Nanobody mutations against the bacterial UPF0145 protein DCL42_08745

The surface that the nanobody covers on the bacterial UPF0145 protein DCL42_08745 is built from helices, loops and neighboring strands, and it mixes aromatic side chains with charged ones. All structures here are computed, so every effect on binding is a prediction rather than a measurement.

Target sequence: MLITTTTSIDGRKVVEYKGIVTTQVFMGVNLFKDIFSGFRDIVGGRSKAMETEFNKAKELLLRELGDEAVNLRANAIIGLKIDFEDVGKVSGNAFMLLGTGTGVIIE

Starting nanobody: QVQLQESGGGLVQPGGSLRLSCAASGSSYRIDIMGWYRQAPGKQRELVAAIFSDGDTLYADSVKGRFTISRDNAKNTVYLQMNSLKPEDTAVYYCTAFIVRERTFYWGQGTQVTVSS

Co-folded model of the target and the binder:
Amino acid sequence: MLITTTTSIDGRKVVEYKGIVTTQVFMGVNLFKDIFSGFRDIVGGRSKAMETEFNKAKELLLRELGDEAVNLRANAIIGLKIDFEDVGKVSGNAFMLLGTGTGVIIE
Amino acid sequence: QVQLQESGGGLVQPGGSLRLSCAASGSSYRIDIMGWYRQAPGKQRELVAAIFSDGDTLYADSVKGRFTISRDNAKNTVYLQMNSLKPEDTAVYYCTAFIVRERTFYWGQGTQVTVSS
């Protein structure tokens, strides 16, 4: 499924708007604690383990958005936004990726 | 950029106490984890203690019952109270901060703790 952040797709025509697709992926509190405690050789600031988990969450988010678009009988998603939200007041140190877009039919 | 300023290291006799402090500045986001690692000569850097923004703590087995970590979220400052110090605790102690939103660990320059007669 083609998914883009733009409101249009060059060389393709949007012929129908099917609706909003949205989903969320939680990154649980214990994940952060496990990643932190597992580091022995942290150099240079960036955490590869955390980046790997963030990328897994992003991939899951995009897959679930695509599944929602299919259920709407769309063939593409335009206007994708991904937000990274702190929801810790409900779940402690939990974070959430929120994805939102518009399912469309393109030709 | 986040900057970490450590203080409180020094020379102490066995059985003595020290209190380390580390203040973080320059962060636009919540600092989710603050903590202390240490590195003795010829050894790898090891976790000593960590404290999470929800107050949960984690200690290395070798320091449990002797060290206490705390933080002041308003000042973005972490403390390590080190009691009943042993020669084996001699190391450079590094403050660290982790910001989940940035996926980045920040490190201080380290402060020397020496436990010797």

Residues are numbered sequentially along each chain, without an antibody scheme. Each step mutates the binder and is compared with the working design, the best one so far. At the outset this is the starting nanobody, which has no reliable placement on the target.

The first step, R101F in CDR3, leaves predicted affinity about the same. An aromatic ring replaces a positive charge, but the binder still finds no dependable pose, and the mutation is dropped.

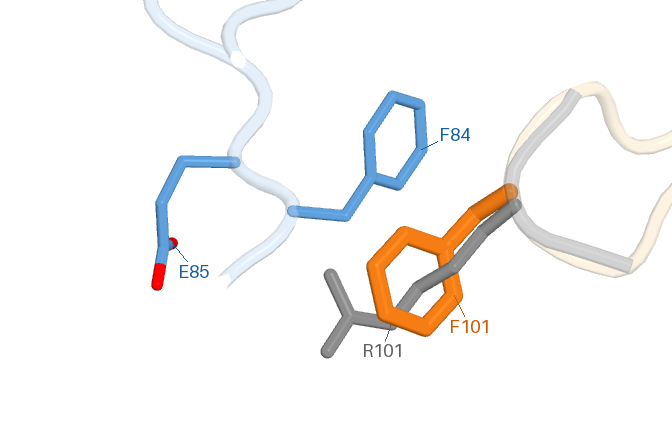
R101F near target Phe84 and Glu85, with the old side chain in gray, the new one in orange and target residues in blue. Dashes in these pictures mark polar contacts in a single prediction; the text counts only contacts that most of the models share.

With F98Y and R103Q, both in CDR3, computed binding is essentially unchanged. The variant does take up a pose, with Tyr98 against target Met50 and Gln103 against target Phe54, but these contacts bring no advantage and neither mutation is kept.

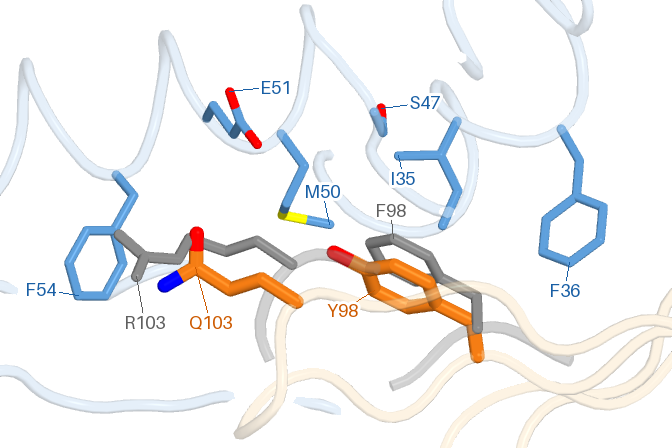
F98Y and R103Q with target Phe36, Met50, Glu51 and Phe54.

Pairing F52W in CDR2 with V100L in CDR3 makes predicted affinity fall. Both side chains grow, but with no trustworthy pose before or after, the loss cannot be traced to a contact.

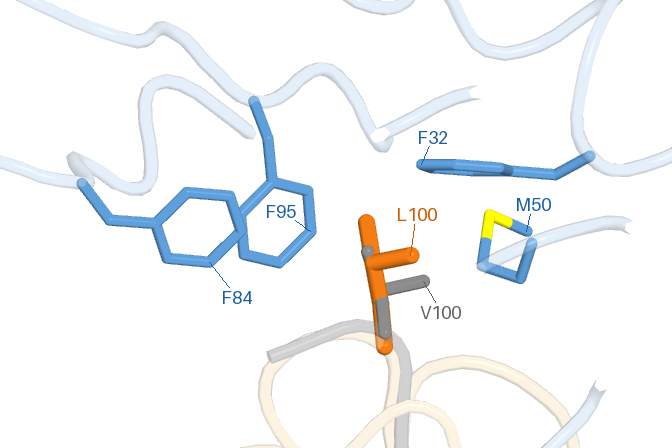
V100L with target Phe32, Met50, Phe84 and Phe95.

The variant carrying D54S in CDR2 and R101G in CDR3 is predicted to bind worse. It removes two charges and may loosen CDR3, though its placement is too uncertain to show whether either matters.

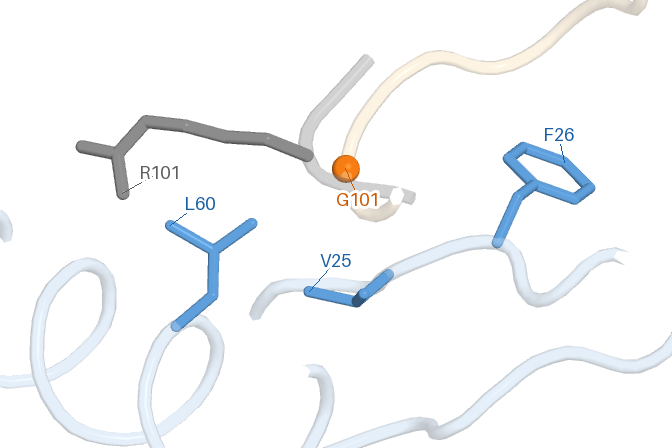
R101G with target Val25, Phe26 and Leu60, the old binder laid onto the new pose.

Computed binding goes down with V100L and R103Y in CDR3. The pose stays unresolved. Leu100 has now appeared in two losing pairs, which casts suspicion on it without isolating it.

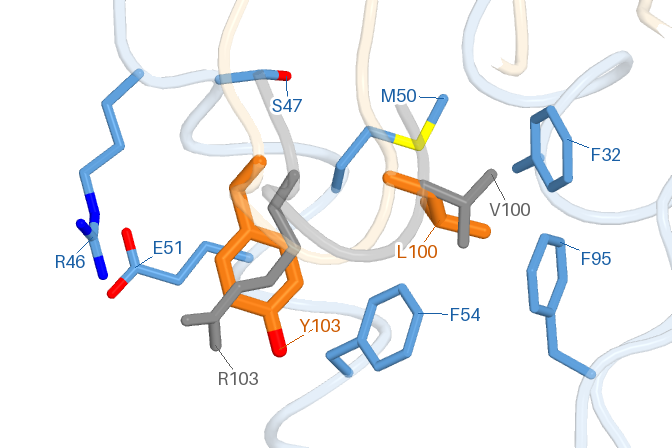
V100L and R103Y with target Phe32, Arg46, Glu51, Phe54 and Phe95.

D32H in CDR1 and F52T in CDR2 leave predicted affinity roughly level. Trading an acid for histidine and a ring for a small polar side chain does not settle the binder, so the starting nanobody remains the working design.

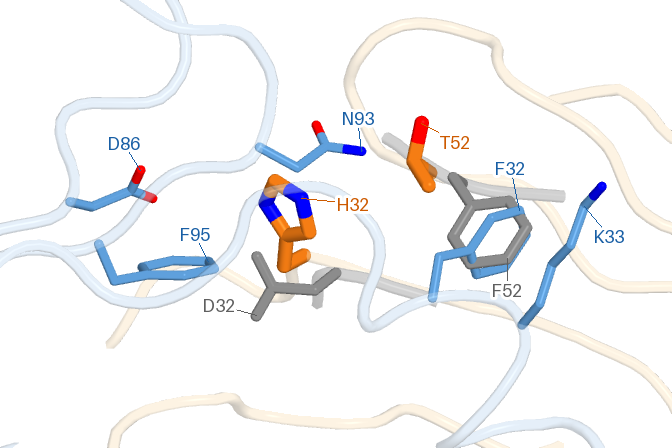
D32H and F52T with target Phe32, Lys33, Asp86 and Phe95.

After F105Y in CDR3, the binder is predicted to bind about as well as before. Tyr105 lies against target Phe36 and Ser47, and its backbone hydrogen-bonds to that of target Gly45. The added hydroxyl appears tolerated, but it is not carried forward.

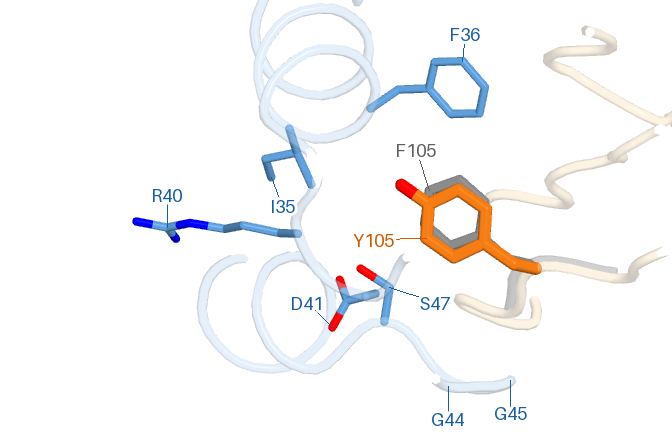
F105Y with target Phe36, Arg40, Gly45 and Ser47.

The next step combines V100P and R101L in CDR3, and predicted affinity rises. The binder now has a defined pose, with Pro100 on target Phe32 and Phe95, and Leu101 on target Phe84, Glu85 and Phe95. Proline may stiffen the loop while both residues cover aromatic surface. Phenylalanine alone at 101 did not help, so a nonpolar residue there is not automatically enough. The credit belongs to the pair, and both mutations enter the working design.

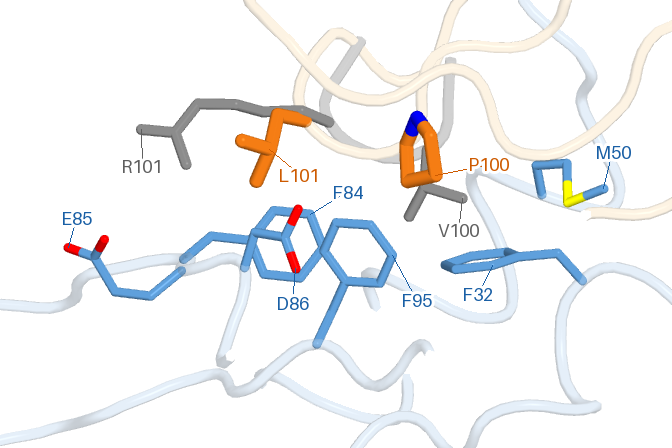
V100P and R101L with target Phe32, Phe84, Glu85 and Phe95.

D32S in CDR1 with D56S in CDR2 sends computed binding sharply down. Binder Asp32 only grazed target Phe32, whereas Asp56 formed a salt bridge with target Lys33. The variant has no reliable pose. Losing the bridge is a plausible cause, though the two mutations are not separated.

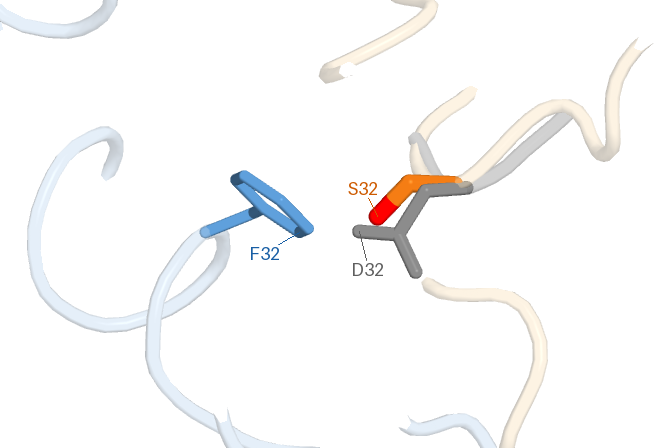
D32S beside target Phe32, the variant laid onto the earlier design's pose.

With E102L in CDR3, the design is predicted to bind far better. Glu102 merely brushed target Arg46, and Leu102 makes no lasting contact, although binder Asp54 gains packing against target Lys33. These contacts do not explain so large a gain, which may come from the loop's conformation or charge. Leu102 joins the working design.

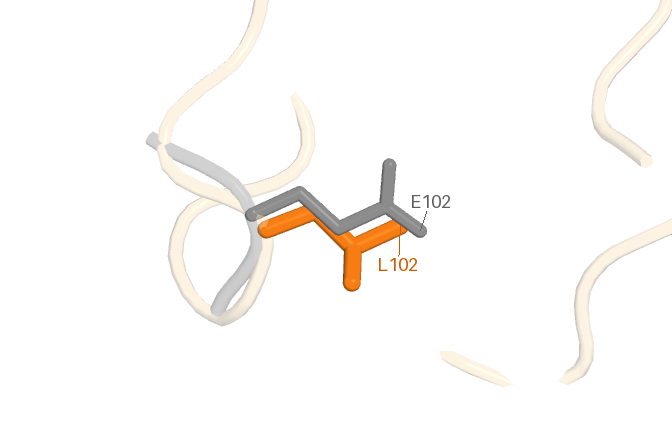
E102L, with no target residue close enough to be drawn.

Predicted affinity holds about steady with D54E in CDR2. Asp54 lay against target Lys33 and formed a salt bridge with it, while the longer Glu54 only skims target Asn30 and Asn93. That direct bridge seems dispensable, at least while the negative charge remains. The working design keeps aspartate.

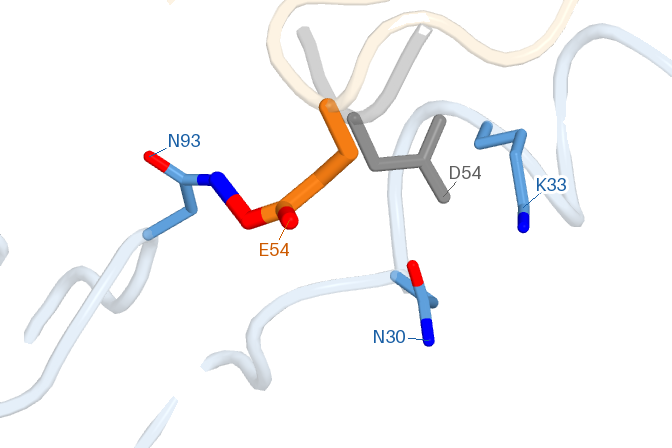
D54E with target Asn30, Lys33 and Asn93.

Computed binding goes up when D32V in CDR1 is combined with T104H in CDR3. Asp32 rested on target Phe32 alone, while Val32 also reaches target Val29 and Phe95, a nonpolar patch that should suit it better than an acid. His104 sits on target Gly45, as threonine did. Elsewhere, binder Arg103 gains a salt bridge to target Glu51, and binder Ile33 loses its contact with target Phe32. Valine offers the more visible explanation, but neither mutation is tested alone. Both are carried forward.

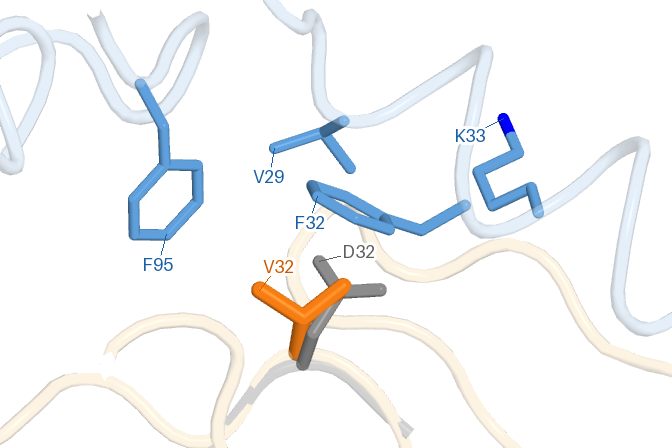
D32V with target Val29, Phe32, Lys33 and Phe95.

F105P in CDR3 makes predicted affinity fall steeply. Phe105 touched target Phe36, Ile42, Gly45, Ser47 and Met50 and made a backbone hydrogen bond with Gly45. Proline keeps only the packing on Ile42 and Gly45. Binder His104 also leaves target Gly45, and framework Leu47 shifts from target Arg40 to Phe39. Proline lacks both an aromatic ring and a backbone NH, which probably explains why it fails where tyrosine was tolerated. Phe105 stays.

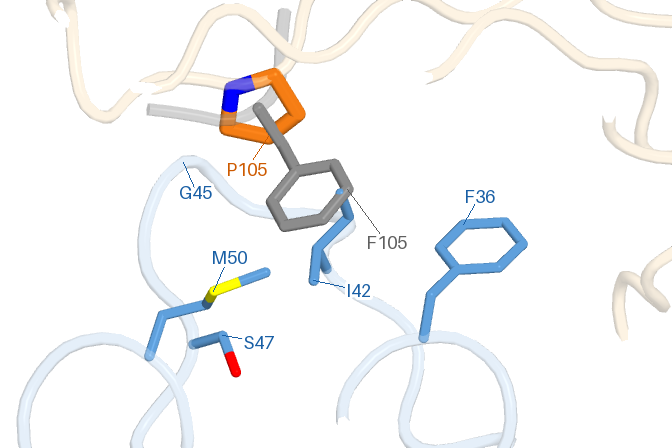
F105P with target Phe36, Ile42, Gly45, Ser47 and Met50.

Made on its own, D54S in CDR2 gives a design predicted to bind far worse. The packing and salt bridge between Asp54 and target Lys33 give way to an uncertain pose. Since glutamate was tolerated without the bridge, negative charge near the lysine may matter more than exact pairing. The earlier loss with Ser54 and Gly101 fits this reading, and aspartate is retained.

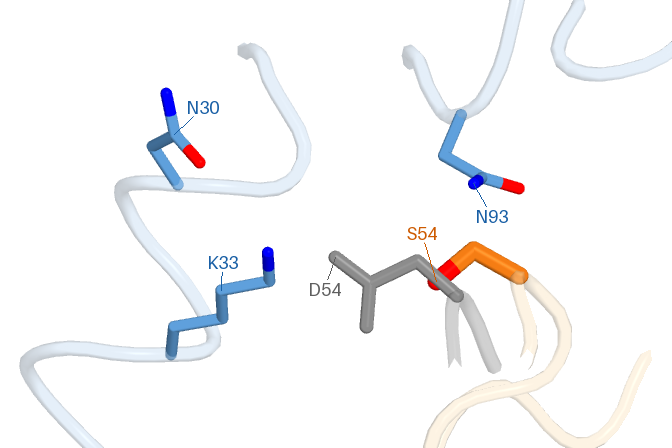
D54S with target Asn30, Lys33 and Asn93.

L58E in CDR2 and P100A in CDR3 bring computed binding down. Leu58 covered target Phe36 and Ser37. Glu58 gives up Phe36 but stays against Ser37, hydrogen-bonds to it and forms a salt bridge with target Arg40. Ala100 keeps target Phe32 and Phe95 but lacks the contact proline had with Phe84. The new polar bonds apparently do not repay the lost aromatic contacts or loop rigidity, and the pair is dropped.

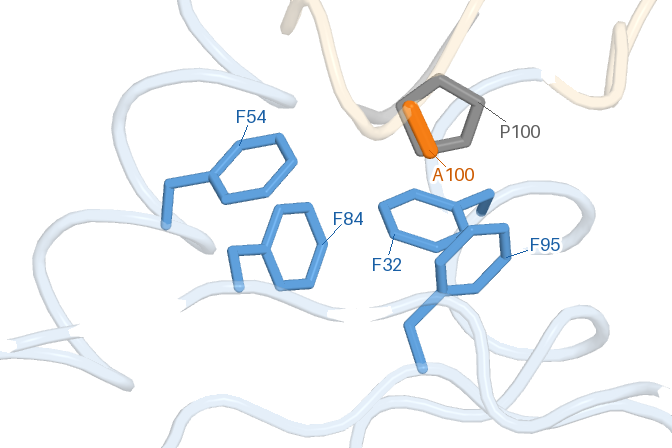
P100A with target Phe32, Phe54, Phe84 and Phe95.

Predicted affinity falls a long way with I33V in CDR1 and R103L in CDR3. Val33 still meets target Phe36, and Leu103 still meets target Phe54. The salt bridge from Arg103 to target Glu51 disappears, as does its closeness to the like-charged target Arg46. Binder Val32, Leu47 and Phe98 also lose contact with target Val29, Arg40 and Phe54, respectively. The lost bridge or the shorter residue at 33 could be responsible, and neither mutation is kept.

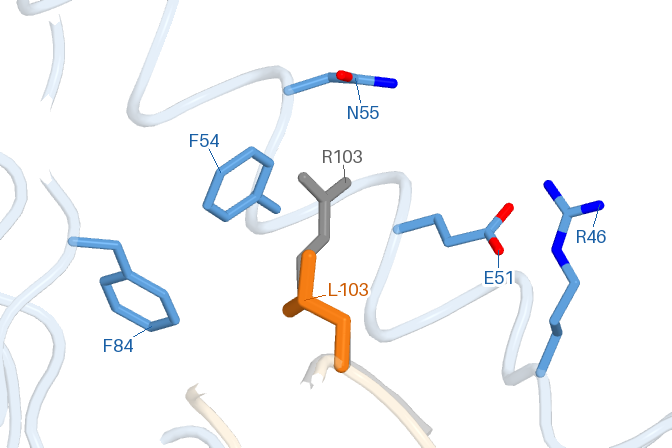
R103L with target Arg46, Glu51, Phe54, Asn55 and Phe84.

With L58V in CDR2, computed binding goes down heavily. Leu58 spanned target Phe36 and Ser37, whereas valine holds no stable contact. Binder Val32 also loses target Val29, and framework Tyr37 loses target Phe36. Reach seems to matter here, since the longer glutamate still met the target while valine, though nonpolar, falls short. Leucine stays.

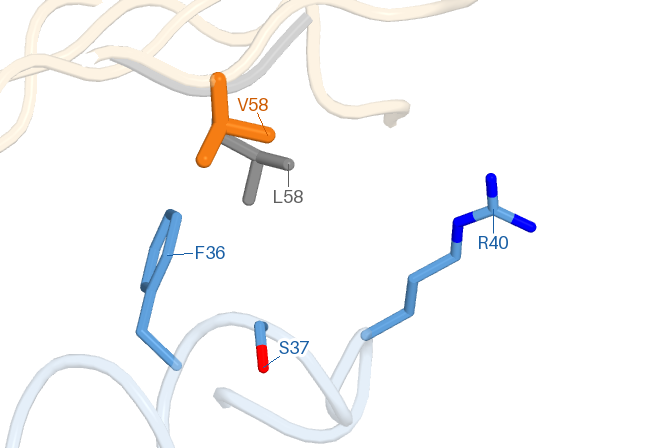
L58V with target Phe36, Ser37 and Arg40.

The best design overall carries D32V, V100P, R101L, E102L and T104H. It has a confidently modeled interface and is predicted to bind far better than the starting nanobody.

Final sequence: QVQLQESGGGLVQPGGSLRLSCAASGSSYRIVIMGWYRQAPGKQRELVAAIFSDGDTLYADSVKGRFTISRDNAKNTVYLQMNSLKPEDTAVYYCTAFIPLLRHFYWGQGTQVTVSS

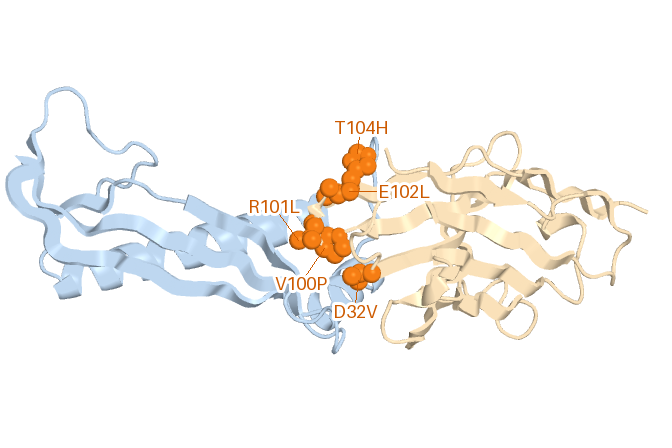
The final complex, with the target in pale blue, the binder in pale orange and side chains that differ from the start as orange spheres.

The predictions favor a binder that covers this target's phenylalanines with nonpolar side chains. Binder Val32, Pro100 and Leu101 share the patch formed by target Phe32, Phe84 and Phe95, while binder Phe98 lies on target Phe32, Met50 and Phe54. Target Phe36 is surrounded by binder Ile33, Tyr37, Leu47, Ala50, Phe52, Leu58 and Phe105. Among these, single mutations support the reach of leucine at 58 and an aromatic residue at 105 whose backbone can bond to target Gly45. Leucine is also favored over glutamate at binder position 102, for reasons the contacts do not reveal.

Charged partners complete the modeled interface. Binder Asp54 and Asp56 pair with target Lys33, with the clearest evidence for an acid at 54. Binder Arg103 pairs with target Glu51 and binder Arg30 with target Asp86, though Arg103 is only mutated alongside other residues and Arg30 is never varied. The predictions argue most directly against serine at binder position 54, valine at 58 and proline at 105, and more tentatively against trading contact with the target's aromatic rings for new polar bonds.